The target is proteasome activator subunit 1 from Elapidae.

Target sequence: DKMGQYFLNQWLASQGLCSKANPGFSSISPSSPAPPCGPVCHNEKITALLNRVKPEIQGAKEKLNVICLWLQLLVPRIEDGNNFGVAVQEKVYELLTAARTKLEGFQTHISKYYSERGDAVSKAAKSPHVGDYRQLVHEIDEAEYAEIRFMINELRNIYAVIYDSVLKNFDKIKKPRDENKGMIY

Starting binder: QSSRLRRLLKNEELYEALVEDLVDSLVDAVPAIRGDDDDEERKREYKKFKKEFKESMREAIRKARRRRQ

Predicted structure:
């Protein structure tokens, strides 16, 4: 939504990857700045973006792990029926686990991009007079620019989920049942 | 993965650095998310959350250690 787009643009600008004043990233057509398919080389702009995003993905996973550990330590030893505090803990844990799985999917996608691009470049090199194979490499790169923008936006959304889920429900999560004095140890 | 988390629990300084990094990430992002760049009350809430989260985690660890005894 509009809030996510604002964060994406600000975050990209702070990382030197994209800004409102830098139309090259946003305005690059599939056919314009791509180098000829002579030597087998990476798309340097995409590789730079992925190298900037990869540490952020791993860092977000570590933050989620700390929060998940906190939730696991708070789970009551003996559970008598369901109460609101316990249900909130489970919902928050599910949200954070889903976010972690999404981040792991991004890591897998990055590996797959290099494999798929490598295959496409190999086909283009084997049949250099077939323009469709060269176009396939450009289409893969165009899709990857879009995927990188999506990953960055989802990183910002994950931090928003952490804020809304943990901060808004902090008291309920911290003390899932007000009177744990009745628990049997 | 779980041995890494046990190491974090033993090393309070490392754990606190991770919590600080998390809260800093939220504080840096949230004004733009919520449109509250000038909201001093909200900034106090984030500082209070950081303090209370650290206290809650320490208490949870202490309770888990007593349960082992």
């Amino acid at each position: 939504d509009k809030m996510g787009q604002y964060f994406l643009n600000q975050w990209l600008a702070s990382q030197g990857l994209c800004s409102k004043a830098n139309p090259g990233f946003s305005s690059i057509s599939p056919s314009s700045p791509a180098p000829p398919c002579g030597p087998v080389c990476h798309n340097e702009k995409i590789t730079a973006l992925l190298n900037r995003v990869k540490p952020e993905i791993q860092g977000a996973k570590e933050k989620l792990n700390v929060i998940c550990l906190w939730l696991q330590l708070l789970v009551p030893r003996i559970e008598d029926g369901n109460n609101f505090g316990v249900a909130v803990q489970e919902k928050v844990y599910e949200l954070l686990t889903a976010a972690r799985t999404k981040l792991e999917g991004f890591q897998t996608h990055i590996s797959k991009y290099y494999s798929e691009r490598g295959d496409a470049v190999s086909k283009a090199a084997k049949s250099p007079h077939v323009g469709d194979y060269r176009q396939l490499v450009h289409e893969i790169d165009e899709a990857e620019y879009a995927e990188i923008r999506f990953m960055i936006n989802e990183l910002r959304n994950i931090y928003a989920v952490i804020y809304d889920s943990v901060l808004k429900n902090f008291d309920k999560i911290k003390k899932p049942r007000d009177e744990n004095k009745g628990m049997i140890y | 993965q779980s041995s890494r988390l046990r190491r974090l629990l033993k090393n309070e300084e490392l754990y606190e650095a991770l919590v600080e990094d998390l809260v800093d990430s939220l504080v840096d992002a949230v004004p733009a998310i919520r449109g509250d760049d000038d909201d001093e009350e909200r900034k106090r809430e984030y500082k209070k959350f950081k303090k209370e989260f650290k206290e809650s985690m320490r208490e949870a660890i202490r309770k888990a250690r007593r349960r082992r005894q």

Nothing here is measured: every structure and every outcome is a computed prediction.

The first variant changes binder Ile61 to Met, in helix 3, where isoleucine only grazes target Leu73. In this variant, predicted recognition of the target is far better, and it becomes the incumbent. Met61 lightly touches target Leu69 and Leu73, while binder Val27, Phe53 and Ala60 gain contacts with target Tyr163, Val166 and Leu74, respectively. The flexible, unbranched side chain may let the helices settle more closely against the target.

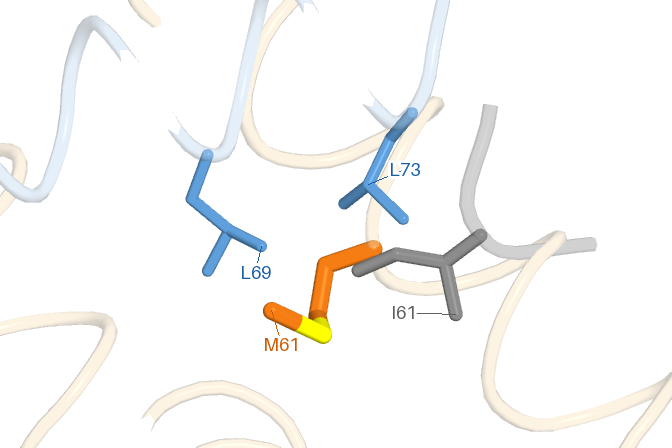
Ile61 to Met beside target Leu69 and Leu73, with the old side chain gray, the new one orange and target residues blue. The close-ups each come from a single predicted structure, whose polar contacts are dashed; the description keeps to bonds found in a majority of the models.

Next come Asp21 to Tyr, Ala32 to Leu and Ser56 to Pro. In helix 2, Asp21 forms a salt bridge with target Lys63, and Ala32 brushes target Tyr6, Phe7, Gln10 and Arg156. In helix 3, Ser56 hydrogen-bonds to target Trp70 and rests against Phe170. This binder is predicted to bind far more weakly than the incumbent and is dropped. It has no reliable modelled placement. Proline probably disrupts helix 3 and cannot make serine's hydrogen bond, though the other mutations may contribute.

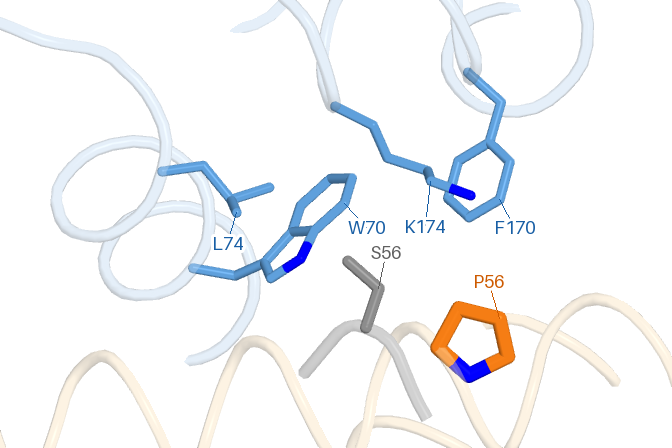
Ser56 to Pro, overlaid on the earlier design's pose, with target Trp70, Leu74, Phe170 and Lys174.

Arg4 to Lys is paired with Asp21 to Asn. Arg4, in helix 1, lies against target Asn65, and Asp21 pairs with target Lys63. The computed call is worse, so the incumbent stays. Lys4 scarcely reaches Asn65, Asn21 has no stable partner, and binder Ser25 loses Lys63. Removing the negative charge facing that lysine is the likeliest cost, although neither mutation is isolated.

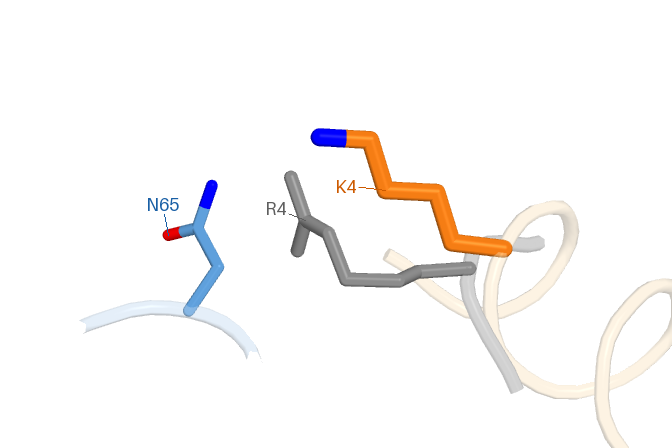
Arg4 to Lys beside target Asn65.

Leu22 to Val and Ile33 to Val shorten two helix 2 side chains. Leu22 sits against target Lys63, Val66 and Ile67, and Ile33 against target Arg156 and Ala160. Modelled recognition is better in this variant, and both mutations are carried forward. The valines keep the same partners, and binder Leu26 gains target Ile67. Less bulk may let helix 2 seat more snugly.

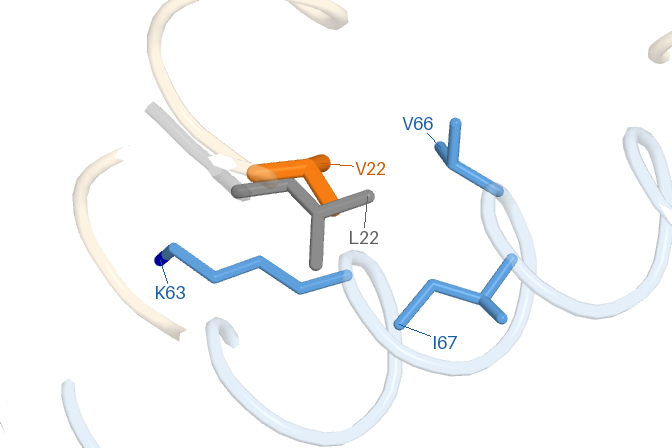
Leu22 to Val with target Lys63, Val66 and Ile67.

Ala29 to Glu and Arg34 to Glu add acids to helix 2, where Ala29 touches target Tyr159 and Arg34 forms a salt bridge with target Asp164. This binder is expected to bind more weakly than the incumbent and is set aside. Glu29 still meets Tyr159, but Glu34 has no lasting contact. Binder Val30 and Val33 both lose target Ala160, and Val33 also loses Arg156. Repulsion from Asp164 or crowding at position 29 could lift this end of the helix.

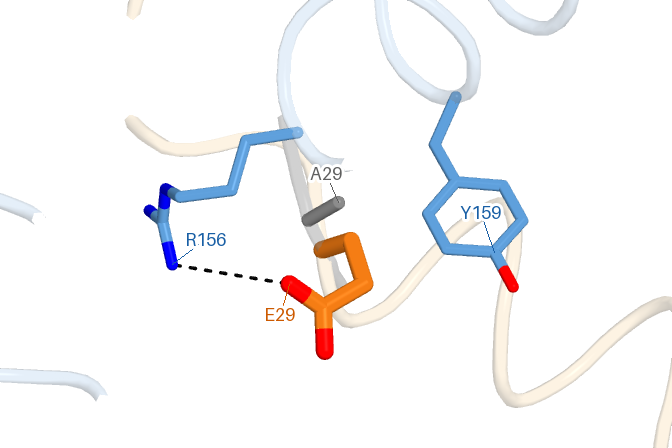
Ala29 to Glu near target Arg156 and Tyr159.

The next variant combines Arg34 to Tyr, Tyr46 to Ile and Arg67 to Trp. Arg34 pairs with target Asp164, while in helix 3 Tyr46 leans on target Tyr163 and Arg67 skims target Leu73. The predicted call is no difference, and the incumbent stands. Tyr34 and Ile46 only graze the old partners, and Trp67 finds none. Elsewhere, binder Ser25 gains target Tyr159 and binder Phe49 loses target Phe170, among other shifts that may cancel out. The Asp164 salt bridge appears dispensable in this combination.

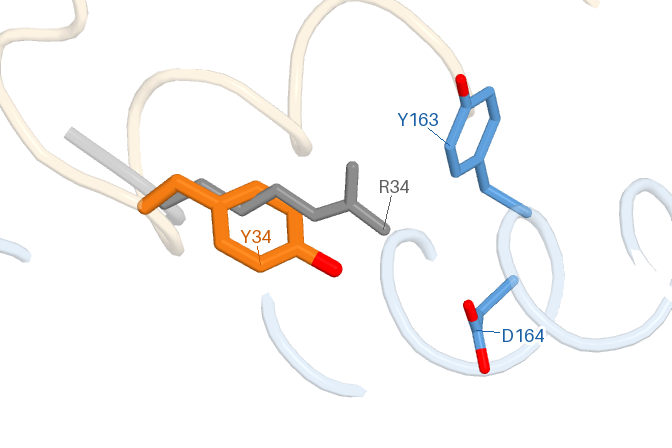
Arg34 to Tyr beside target Tyr163 and Asp164.

Leu5 to Phe enlarges a helix 1 residue that rests on target Leu69. Predicted recognition is intact but no better, so Leu5 stays. Phe5 reaches both target Leu69 and Leu73, while binder Arg4 loses target Asn65. This hydrophobic patch seems to accept a ring without rewarding it.

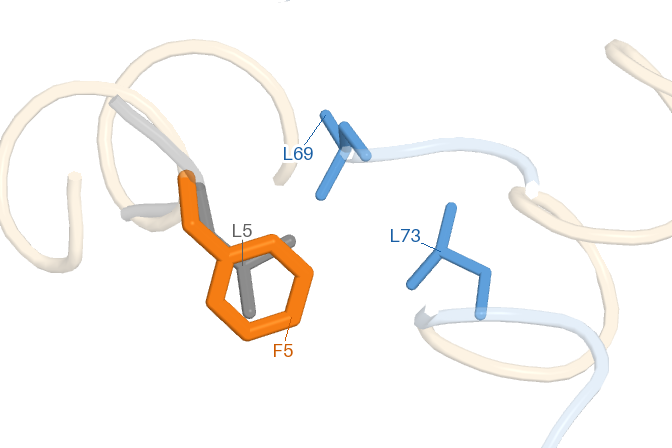
Leu5 to Phe with target Leu69 and Leu73.

Ala32 to Gln comes with Met61 to Phe. Ala32 lightly touches target Phe7, Gln10 and Arg156, and Met61 now sits against target Leu73. This binder is modelled to bind about as strongly as the incumbent, which is retained. Gln32 hydrogen-bonds to Arg156, Phe61 covers target Val66, Leu69 and Leu73, and binder Ala64 also meets Leu73. The contacts do not explain why these additions bring no gain.

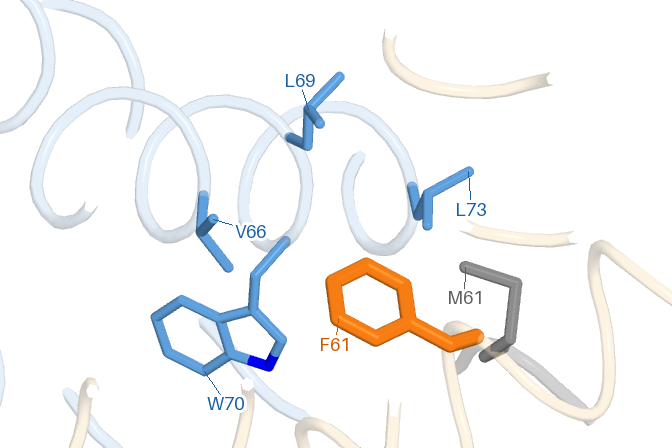
Met61 to Phe among target Val66, Leu69, Trp70 and Leu73.

Ala29 to Gly, Pro31 to Lys and Phe53 to Met are tried together. Ala29 touches target Tyr159, Pro31 has no stable target partner, and Phe53, in helix 3, contacts target Trp70, Val166 and Phe170. The computed call is better, and all three enter the incumbent. Gly29 only skims the target, Lys31 stays unengaged, and Met53 keeps just Trp70. Binder Ser25 gains a hydrogen bond to target Lys63 and contact with Tyr159, and binder Ala32 meets target Arg156, though binder Phe49 loses Phe170. Removing proline may relax helix 2, and glycine may let it approach more closely, but the credit cannot be divided.

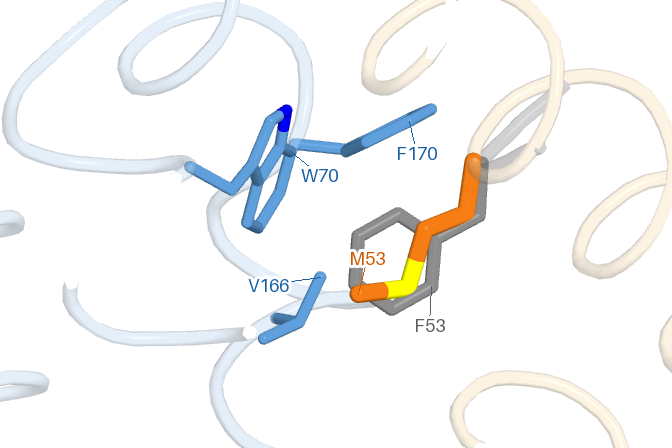
Phe53 to Met with target Trp70, Val166 and Phe170.

Leu8 to Thr accompanies Leu26 to Ala. Leu8, in helix 1, brushes target Leu69, while Leu26, in helix 2, nestles among target Ile67, Tyr159, Ile162 and Tyr163. In this variant, predicted recognition is far poorer, and both leucines stay. Thr8 has no steady partner, Ala26 keeps only Ile162 and Tyr163, and binder Arg4, Leu5 and Val22 lose packing. Alanine probably leaves a hydrophobic hollow underfilled, while Thr8 may unsettle helix 1.

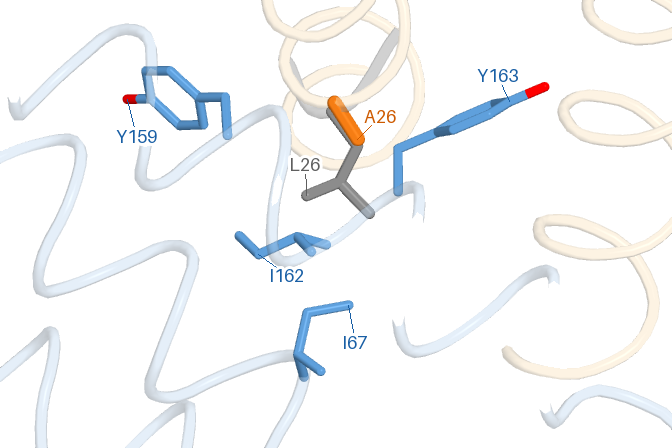
Leu26 to Ala among target Ile67, Tyr159, Ile162 and Tyr163.

Val33 to Ile restores the starting residue where valine contacts target Arg156, Asn157 and Ala160. This binder is predicted to bind about as strongly as the incumbent, so Val33 remains. Isoleucine touches the same residues. Either branched side chain seems to serve, which suggests that the earlier gain from the two valines owes more to position 22.

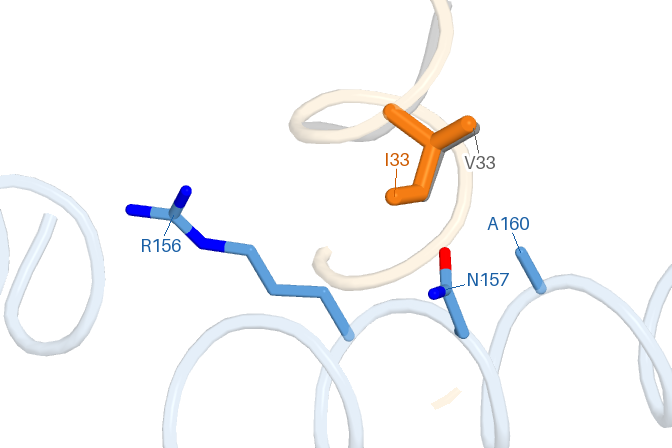
Val33 to Ile beside target Arg156, Asn157 and Ala160.

Helix 3 next receives Glu52 to Tyr, Ser56 to Tyr and Met57 to His. Glu52 lies on target Phe170, Ser56 hydrogen-bonds to target Trp70 and touches Lys174, and Met57 also meets Trp70. The predicted call is far worse, and none is kept. No trustworthy bound arrangement emerges, so the new contacts are unknown. Three added rings may overcrowd the surface around Trp70, particularly where a small serine fits.

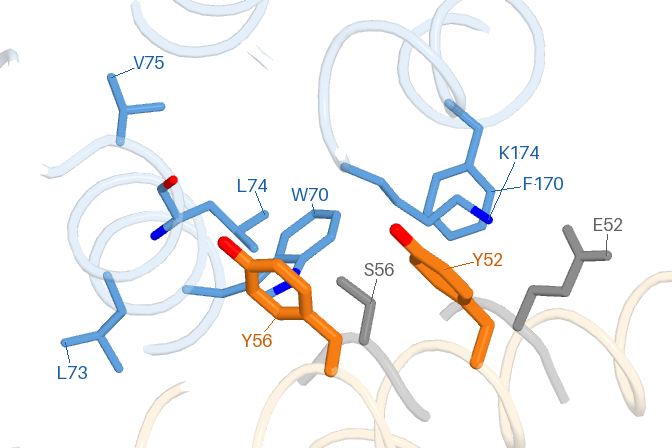
Ser56 to Tyr and Glu52 to Tyr, overlaid on the earlier design's pose, with target residues including Trp70, Phe170 and Lys174.

Arg4 to Ser, Ser25 to Arg and Met57 to Trp alter one residue in each helix. Arg4 touches target Asn65, Ser25 hydrogen-bonds to target Lys63 and contacts Tyr159, and Met57 rests on target Trp70. Modelled recognition is poorer in this variant, leaving the incumbent in place. Ser4 loses Asn65, Arg25 keeps its neighbours without the hydrogen bond, and Trp57 spreads over target Val66, Ile67 and Trp70. Binder Leu18 and Val33 lose target Val66 and Arg156, respectively. A positive charge beside Lys63 may be unfavorable, and tryptophan may displace helix 2.

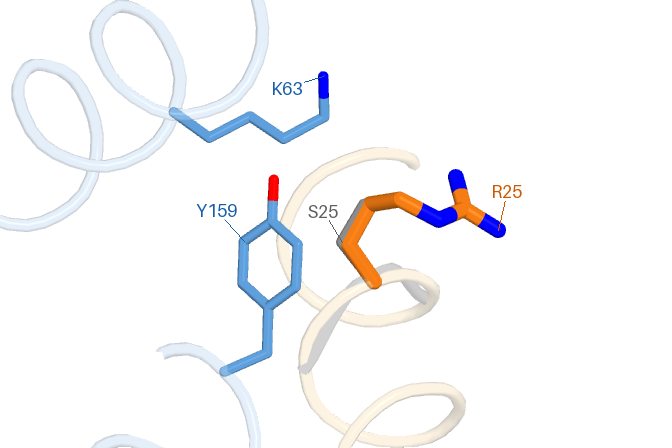
Ser25 to Arg with target Lys63 and Tyr159.

Gln1 to Leu, at the binder's tip, joins Glu45 to Tyr and Tyr46 to Phe in helix 3. Gln1 touches target Gln72, Glu45 hydrogen-bonds to target Tyr163 and contacts Leu167, and Tyr46 leans on Tyr163. This binder is expected to bind more weakly than the incumbent and is discarded. Leu1 has no stable contact, Tyr45 keeps only Leu167, and Phe46 stays on Tyr163. Binder Glu52 gains a salt bridge to target Lys174. Lost polar interactions may outweigh that bridge, but the contacts single out no cause.

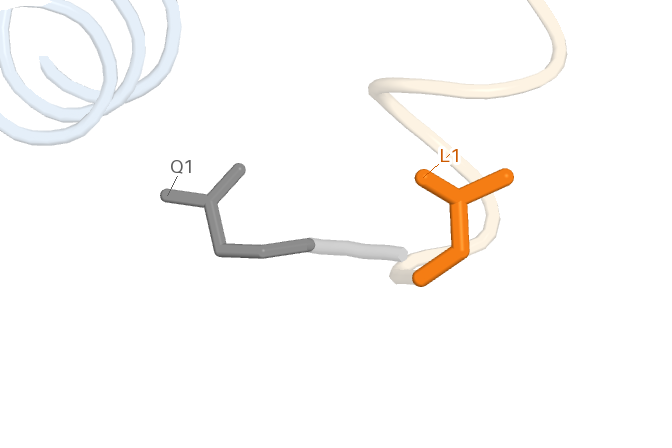
Gln1 to Leu, with the old binder overlaid on the new pose and no target residue near enough to draw.

Ala60 to Val adds bulk in helix 3, where alanine meets target Leu73 and Leu74. The computed call is no difference, and Ala60 stays. Val60 keeps both leucines and adds target Trp70, while binder Met61 loses Leu73. One hydrophobic contact appears to be traded for another.

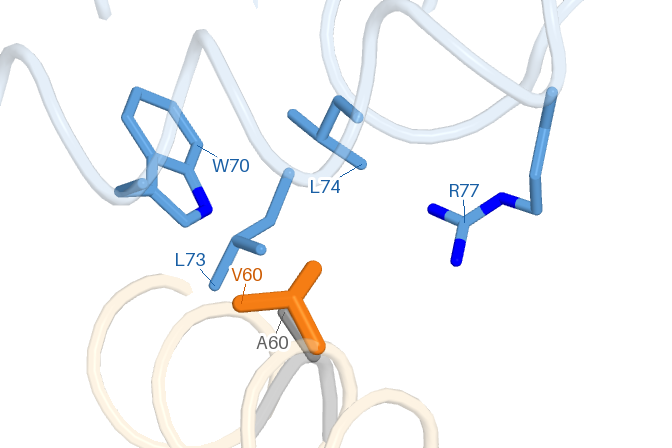
Ala60 to Val with target Trp70, Leu73, Leu74 and Arg77.

Another variant carries Leu18 to Arg, Val33 to Ile and Phe49 to Met. Leu18, in helix 2, covers target Val66, and Val33 meets target Arg156, Asn157 and Ala160. Phe49, in helix 3, sits against target Tyr163, Val166 and Leu167. Predicted recognition is far poorer, and the incumbent holds. The binder shifts, bringing its Tyr15 onto the target and pulling its Arg4 and Leu5 away. Arg18 still touches Val66 and forms a salt bridge with target Glu62, but Ile33 keeps only Ala160 and Met49 only Leu167. Since Ile33 alone is neutral, the charge at 18, the lost ring at 49, or both are probably responsible.

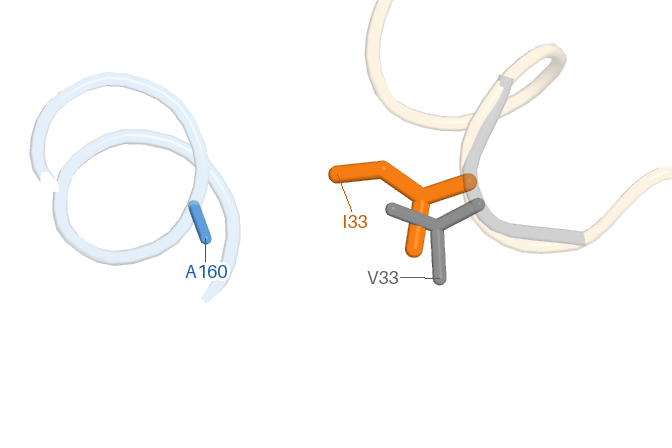
Val33 to Ile beside target Ala160, with the old binder overlaid on the new pose.

Ser56 to Arg is tried alone, replacing the serine that hydrogen-bonds to target Trp70 and lies against Lys174. This binder is predicted to bind far more weakly than the incumbent, so Ser56 stays. The variant cannot be placed on the target with confidence. Arginine is probably too long for the site and brings a positive charge near Lys174. This sensitivity could also account for the earlier losses in variants with proline or tyrosine here.

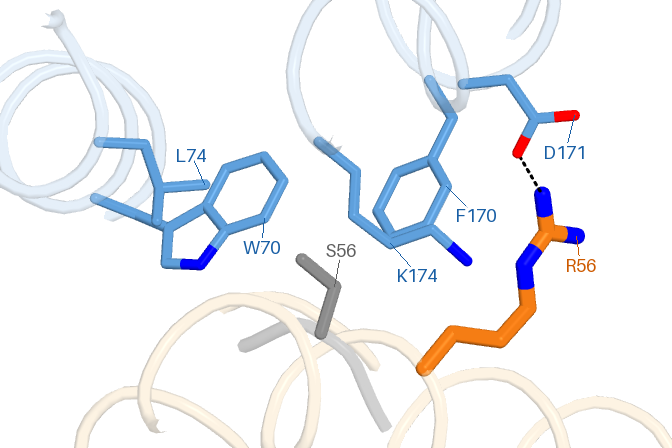
Ser56 to Arg with target Trp70, Leu74, Phe170, Asp171 and Lys174.

Glu45 to Asp shortens the acid that hydrogen-bonds to target Tyr163 and rests on Leu167. The predicted call is no difference, and Glu45 is retained. Asp45 only grazes Tyr163, so the hydrogen bond and packing at this position seem to contribute little.

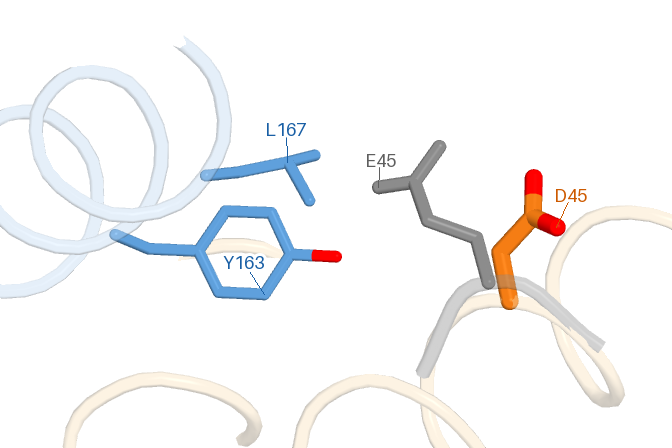
Glu45 to Asp beside target Tyr163 and Leu167.

The best design overall carries Leu22 to Val, Ala29 to Gly, Pro31 to Lys, Ile33 to Val, Phe53 to Met and Ile61 to Met. It is predicted to bind far better than the starting binder, and its interface is modelled with confidence.

Final binder: QSSRLRRLLKNEELYEALVEDVVDSLVDGVKAVRGDDDDEERKREYKKFKKEMKESMREAMRKARRRRQ

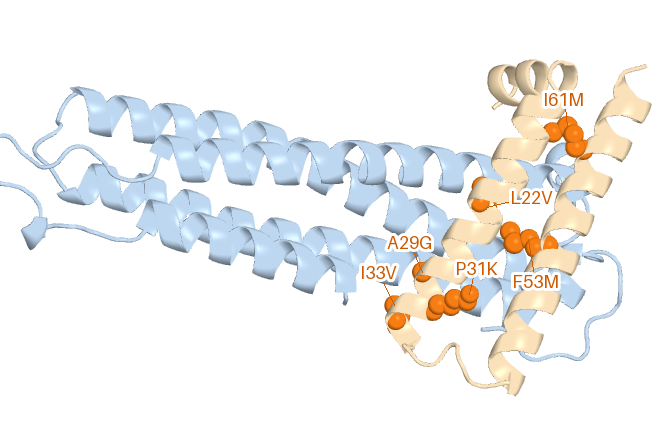
The whole final complex, with the target pale blue, the binder pale orange and side chains that differ from the start as orange spheres.

The predictions favor a binder that fits hydrophobic side chains closely against two helical stretches of the target, Val66 to Leu74 and Tyr159 to Phe170. Binder Leu18, Leu26 and Phe49 appear to carry this packing, although each is changed only alongside other mutations. Methionine in place of isoleucine at 61 is the clearest single gain. Compact Val22 and Gly29, flexible Met53 and the removal of Pro31 are favored within their combinations. Among polar positions, the predictions favor a small serine at 56 against target Trp70, and an acid at 21 with serine at 25 facing target Lys63.

Binder positions 5, 33, 45 and 60 tolerate conservative changes, and extra contacts alone bring no assured benefit. The predictions argue against bulk, positive charge or proline at 56. With less certainty about the individual mutations, they also disfavor trimming Leu26, losing the ring at 49, neutralizing Asp21, placing arginine at 18 or 25, and adding acids at 29 and 34.